A phenylalanine on a helix lay at the heart of the site, with a short strand to one side and a row of glutamates along the same helix. It belonged to the target, a bacterial plasmid stabilization protein, and its partner was a 70-residue minibinder.

Target sequence: MKYHFHEAAALEFENAVEYYEECSNGLGLEFAAEVNAAIERIALYPESWTRVSENTRRCLVNRFPFGIIYKIEKEILYIIAVADLRRRPEYWISRK

Starting binder: GRAELERRLRALQAYLREIEAMYAERAQMRKEDGEDPGDPGSIINIFLRILASLRARTQRQIADTKRALQ

The predicted pose of the binder on its target:
Amino acid sequence: MKYHFHEAAALEFENAVEYYEECSNGLGLEFAAEVNAAIERIALYPESWTRVSENTRRCLVNRFPFGIIYKIEKEILYIIAVADLRRRPEYWISRK
Amino acid sequence: GRAELERRLRALQAYLREIEAMYAERAQMRKEDGEDPGDPGSIINIFLRILASLRARTQRQIADTKRALQ
């Protein structure tokens, strides 16, 4: 299955890595590894995660207060957001 | 102290080597998989950008530590 990040989701991912790396060297890489592991879980079980809209779902990132917001269209996995779950309301809802 | 700065410098240099190894590995994977290096939404390109940023940050930390050691 091919993956593709929405432009805003890629920026969120990169910014969050930088944030955690500023907290401690290496922590940003740990966050990146957990995001990658979440995406791998999505790829293995694409319909198993919590639905958050008609066509989007959320898979939690382990250890960090983040979720991967995604959709699947034409067998392509689109990453809509790397969402900081401490932020509300659903700020990514307009992304398509 | 000086001993603490020297330990920090060695740790930073080791971390930089890890970052560089990870970058080289992922760049080789991109080449072998035929991934488009111009696709900003590709996960491998995102990881390479992340590693480049961490490399630059770590290089700056090394330079700062060396200045403190004189």

In the starting complex, the binder's second helix set I46, F47 and I50 around that phenylalanine, target F13. The preceding loop met the target's strand, while the first helix covered target L29. Nothing was tested at the bench: the structures and all effects on binding were computed. Each round applied script-chosen substitutions to the baseline, the best design up to that point.

## Round 1: Y15H and L54F

Predicted affinity decreased sharply with Y15H and L54F. Binder Y15, on the first helix, and L54, on the second, had both rested against target E21 and L29, and the tyrosine had hydrogen-bonded to E21 and the G26 backbone. Neither new residue could be placed reliably, so disruption of this shared patch was only an inference.

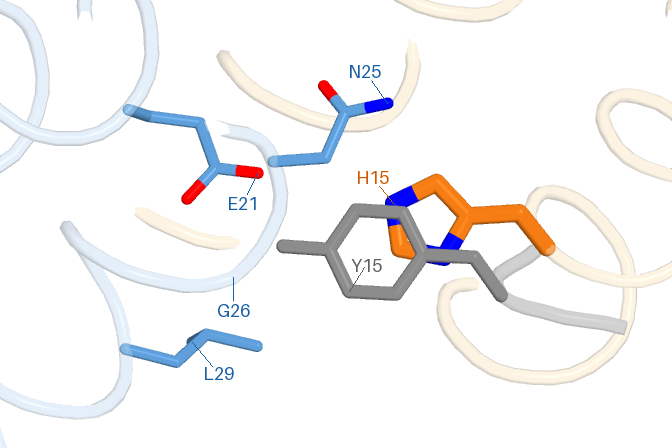
Y15H beside target E21, N25, G26 and L29, with the old side chain gray, the new one orange and target residues blue. Throughout, dashed lines are the polar contacts of just the one model drawn; the text goes by what most predictions agree on, which may be fewer bonds.

## Round 2: G41T and I46H

G41T with I46H was expected to reduce affinity greatly. In the loop, T41 kept the backbone hydrogen bond to target F5. H46 bonded to target E14, but put a polar ring against nonpolar F5, A10 and F13, probably a poor exchange for isoleucine. Binder D39 also lost its bond to target H4.

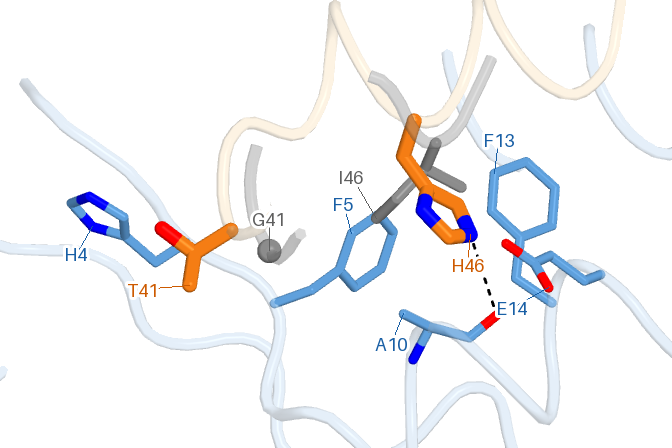
I46H and G41T with target H4, F5, A10, F13 and E14.

## Round 3: Y15F, D39N and G41Q

Together, Y15F, D39N and G41Q lowered predicted affinity. Lacking a hydroxyl, F15 made no hydrogen bonds to target E21 or G26, and N39 let go of target H4. Q41 added contacts with target H4 and F5, which apparently did not repay those losses.

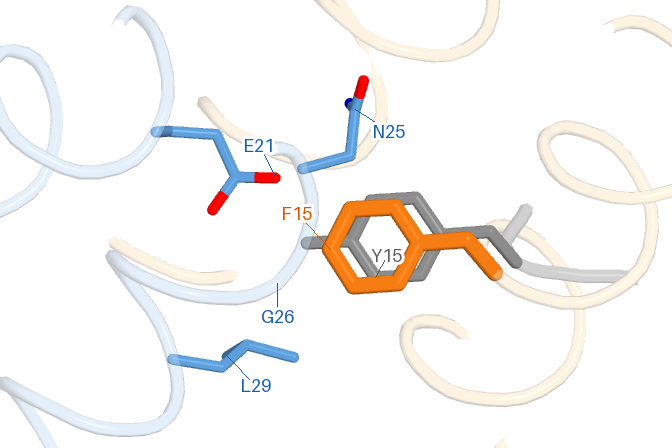
Y15F with target E21, N25, G26 and L29.

## Round 4: R26H and S42G

Predicted affinity increased with R26H and S42G, and both entered the baseline. Neither position, one in the first helix and one in the loop, held a steady target contact before or after. Glycine may have eased the loop's conformation, but the contacts did not explain the gain.

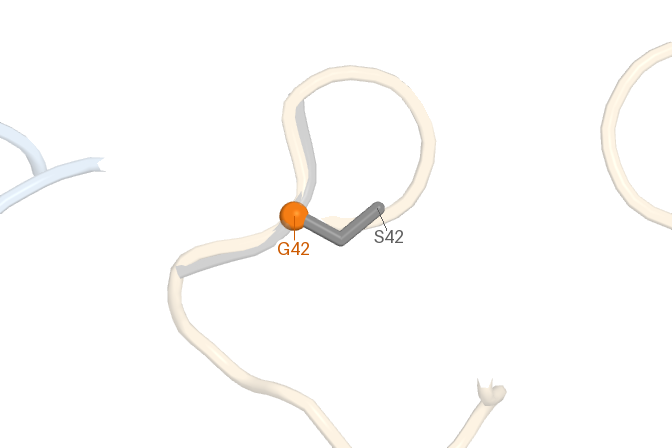
S42G, with no target residue near enough to be drawn.

## Round 5: I44H and I46V

I44H and I46V were expected to enhance affinity and were carried forward. H44 made no steady target contact, while the shorter V46 retained target F5, A10 and F13 and gave up E14. Binder I43 now reached target I39, L54 reached target V17, and R57 formed a salt bridge with target E21. The second helix may have settled closer, although the first lost some contacts.

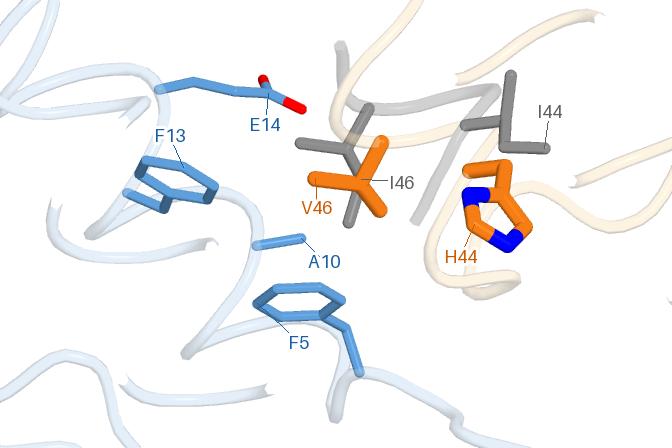
I46V and I44H with target F5, A10, F13 and E14.

## Round 6: G42A, I43V and F47D

A decrease in predicted affinity followed G42A, I43V and F47D. A42 only grazed the target's strand, and V43 lost target F5 and I39. Binder F47 had covered target F13, V35, N36 and I39, whereas aspartate offered only a hydrogen bond to N36. Thinner packing and a charge beside a nonpolar surface were plausible costs.

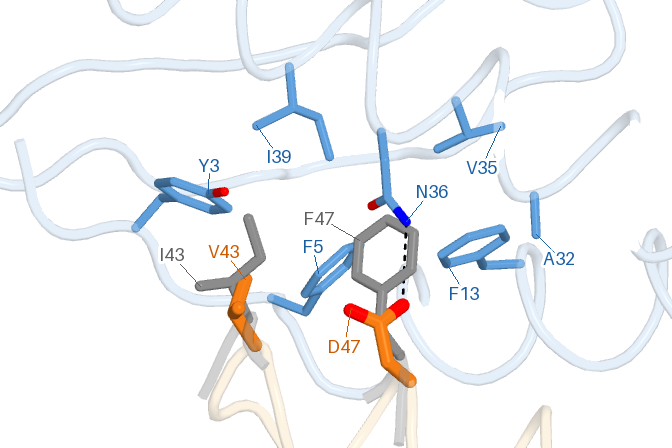
F47D and I43V with target Y3, F5, F13, V35, N36 and I39.

## Round 7: E18Y and I50V

With E18Y and I50V, predicted affinity fell steeply. The new tyrosine on the first helix leaned on target L29, while binder Y15 lost that contact, suggesting competition for one surface. V50 touched target F13, E14 and V17 just as isoleucine had, leaving its share of the loss unclear.

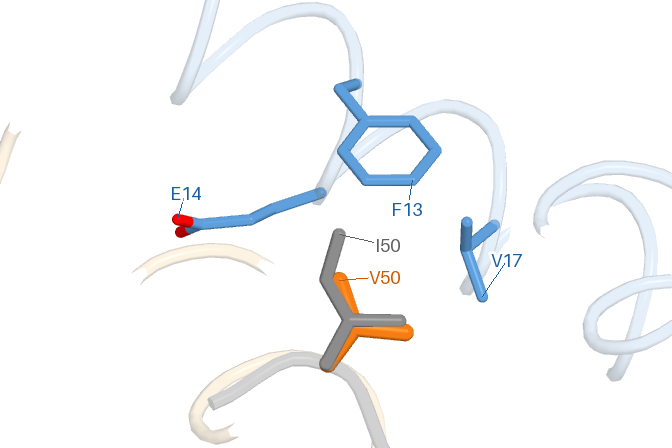
I50V with target F13, E14 and V17.

## Round 8: G41M and G42L

G41M and G42L left predicted affinity about level, and the baseline stood. M41 spread over target H4, F5, E7 and A10 while keeping its backbone bond to F5, and L42 met target K2 and H4. Extra contact along the strand seemed to bring little net benefit.

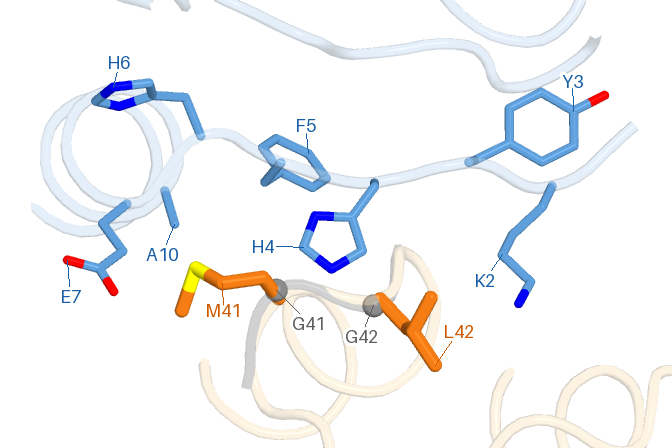
G41M and G42L with target K2 through E7 and A10.

## Round 9: E18G and R57K

Little change in affinity was expected from E18G and R57K, and neither was kept. Binder position 18 only brushed target L29 in either form. K57 still lay against target E21, but without arginine's salt bridge to it or hydrogen bond to N25. Such polar links compete with water and may have been worth little here.

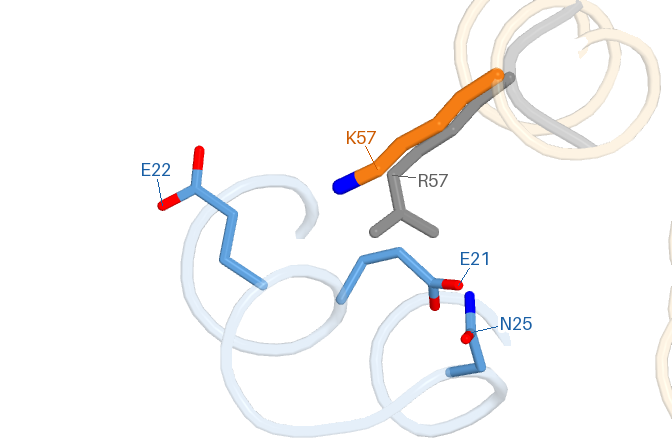
R57K with target E21, E22 and N25.

## Round 10: E18I and I43T

Predicted affinity decreased with E18I and I43T. Binder I18 stayed at the fringe of target L29. T43 gained a hydrogen bond to the backbone of target Y3 but surrendered F5 and I39, as valine had. The start of the second helix appeared to need isoleucine's longer nonpolar reach.

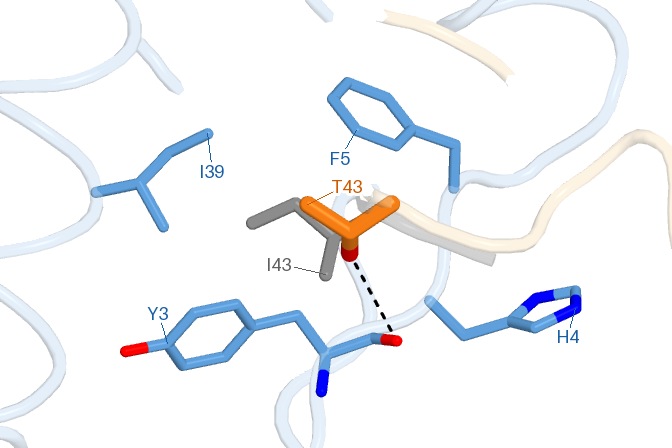
I43T with target Y3, H4, F5 and I39.

## Round 11: G41T and F47N

G41T with F47N made no clear difference to predicted affinity and was not adopted. T41 added packing against target F5 and E7, while N47 traded the ring's broad coverage for a hydrogen bond to target N36. Binder E18 and M22 also settled against target L29. These gains may have compensated; in any case, the ring was dispensable in this combination.

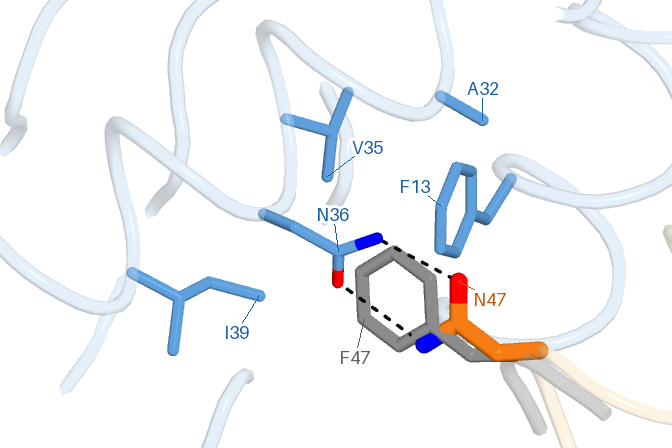
F47N with target F13, A32, V35, N36 and I39.

## Round 12: G38S and F47M

G38S and F47M were expected to reduce affinity. Loop position 38 had no lasting target contact either way. M47 held only target F13, and binder V46 slipped off target A10. Methionine supplied neither phenylalanine's breadth nor asparagine's hydrogen bond, which may explain the decrease.

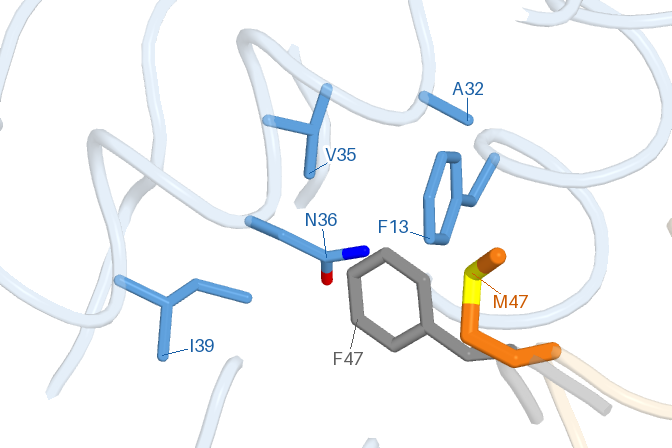
F47M with target F13, A32, V35, N36 and I39.

## Round 13: E18W and I50V

Pairing E18W with I50V decreased predicted affinity. W18 lay across target L29 and E30, and V50 again preserved isoleucine's partners, so the contacts gave no clear cause. As in round 7, an aromatic residue at 18 came with valine at 50, and their effects could not be separated.

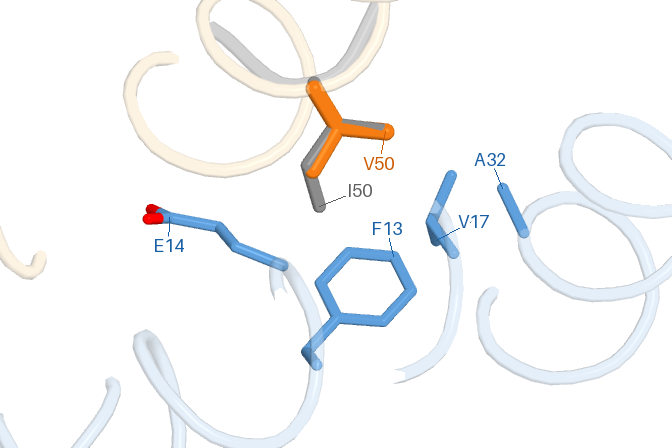
I50V with target F13, E14, V17 and A32.

## Round 14: G42M and V46W

A large drop in predicted affinity accompanied G42M and V46W. M42 reached target K2, while W46 kept target F5 and A10 but lost F13. Binder D39 and R57, at opposite ends of the interface, both lost polar bonds to the target, suggesting that the bulky indole had shifted the whole binder.

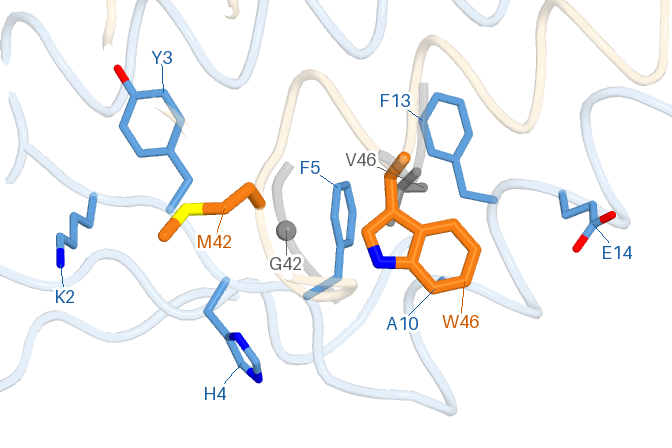
V46W and G42M with target K2, H4, F5, A10 and F13.

## Round 15: G41N and I50R

Affinity was predicted to decrease with G41N and I50R. N41 kept the backbone bond to target F5 and added packing there. R50 still touched target F13, E14 and V17 but formed no salt bridge with E14, so its charge may have been partly buried without compensation.

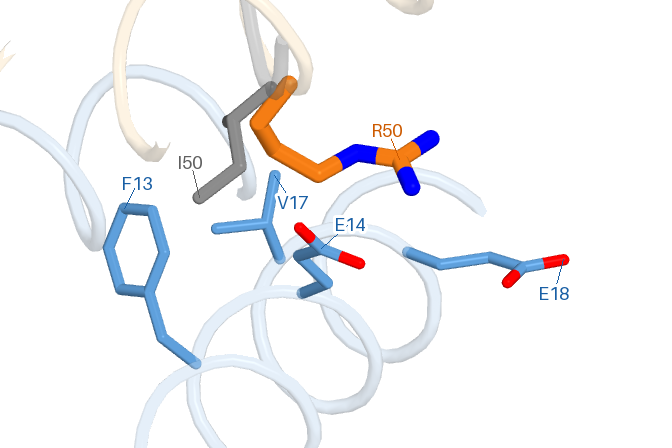
I50R with target F13, E14, V17 and E18.

## Round 16: E18A, G42L and R57Y

Predicted affinity held roughly steady with E18A, G42L and R57Y, leaving the baseline in place. A18 remained peripheral, and L42 again met target K2 and H4. Y57 rested on target E21 without arginine's polar bonds, and binder R49 lost its salt bridge to target E14. New hydrogen bonds, including one from binder R8 to target N25, may have balanced these losses.

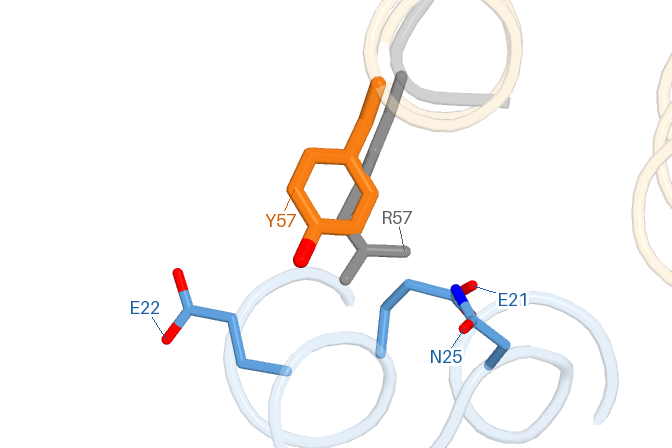
R57Y with target E21, E22 and N25.

## Round 17: M22A, H26R and I50A

M22A, H26R and I50A increased predicted affinity, and all three joined the baseline. A22 gave up packing against target A32, A33 and N36, while the restored R26 hydrogen-bonded to N36. A50 still met target F13 and V17; beside it, binder R49 gained packing against target E14, and binder S53 bonded to target E18. Smaller side chains perhaps allowed a closer fit, though no substitution was tested alone.

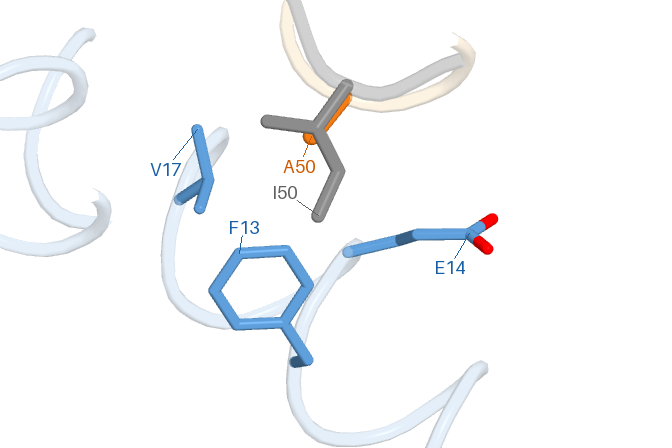
I50A with target F13, E14 and V17.

## Round 18: E18R, G41L and L54K

E18R, G41L and L54K were expected to reduce affinity substantially. R18 left target L29, while L41 added contacts around the target's strand. Binder L54 had spanned target V17, E21 and L29, but lysine kept only E21, with no salt bridge. Placing a charge between two nonpolar target residues was a likely cost.

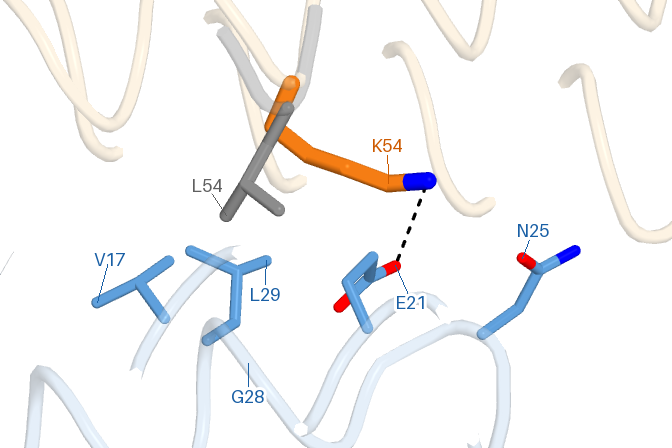
L54K with target V17, E21, N25, G28 and L29.

## Round 19: R26T, F47T and A50L

Predicted affinity decreased greatly with R26T, F47T and A50L. T26 lost the hydrogen bond to target N36, and T47 abandoned target F13, A32 and I39, merely skimming N36. L50 found no partners beyond alanine's, and its bulk may have held the helix away.

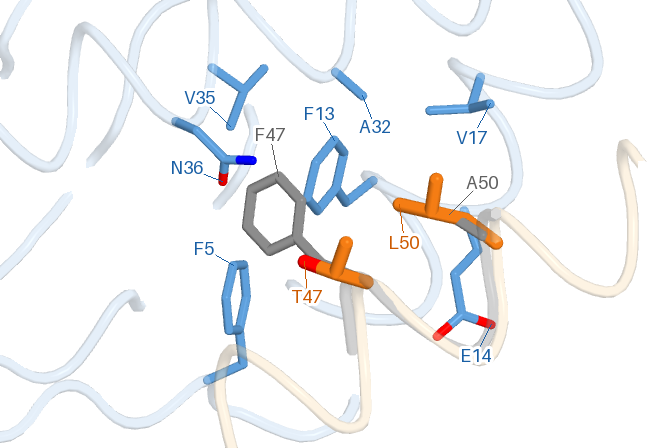
F47T and A50L with target F13, V17, A32, V35 and N36.

## The resulting design

The best design came from round 17. It differed from the start by M22A, S42G, I44H, I46V and I50A, with much higher predicted affinity and a confidently modelled interface.

Final binder: GRAELERRLRALQAYLREIEAAYAERAQMRKEDGEDPGDPGGIHNVFLRALASLRARTQRQIADTKRALQ

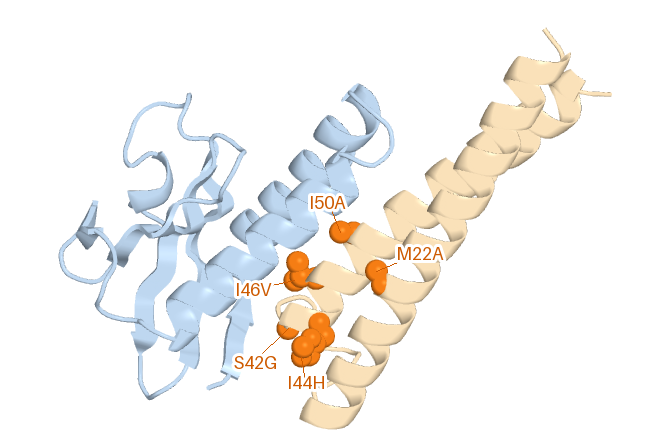
The final complex, with the target pale blue, the binder pale orange and side chains that differ from the start as orange spheres.

## What the target favored

The predictions favored a closely fitted nonpolar face on the binder's second helix, although every preference was inferred from combined substitutions. That face had isoleucine at 43 for target Y3, F5 and I39, compact valine at 46 and alanine at 50 around target F13, and leucine at 54 between target V17 and L29. Phenylalanine at 47 gave broad coverage, and only a variant with asparagine there matched it.

Around this core, the favored design had hydrogen bonds from binder Y15 to target E21 and G26, from R26 to target N36, from D39 to target H4, and from the backbone at 41 to target F5. Binder positions 41, 42 and 57 tolerated some variety without predicted gain. The predictions argued against replacing Y15, shortening 43, putting rings at 18, 46 or 54, and introducing charge at 47, 50 or 54.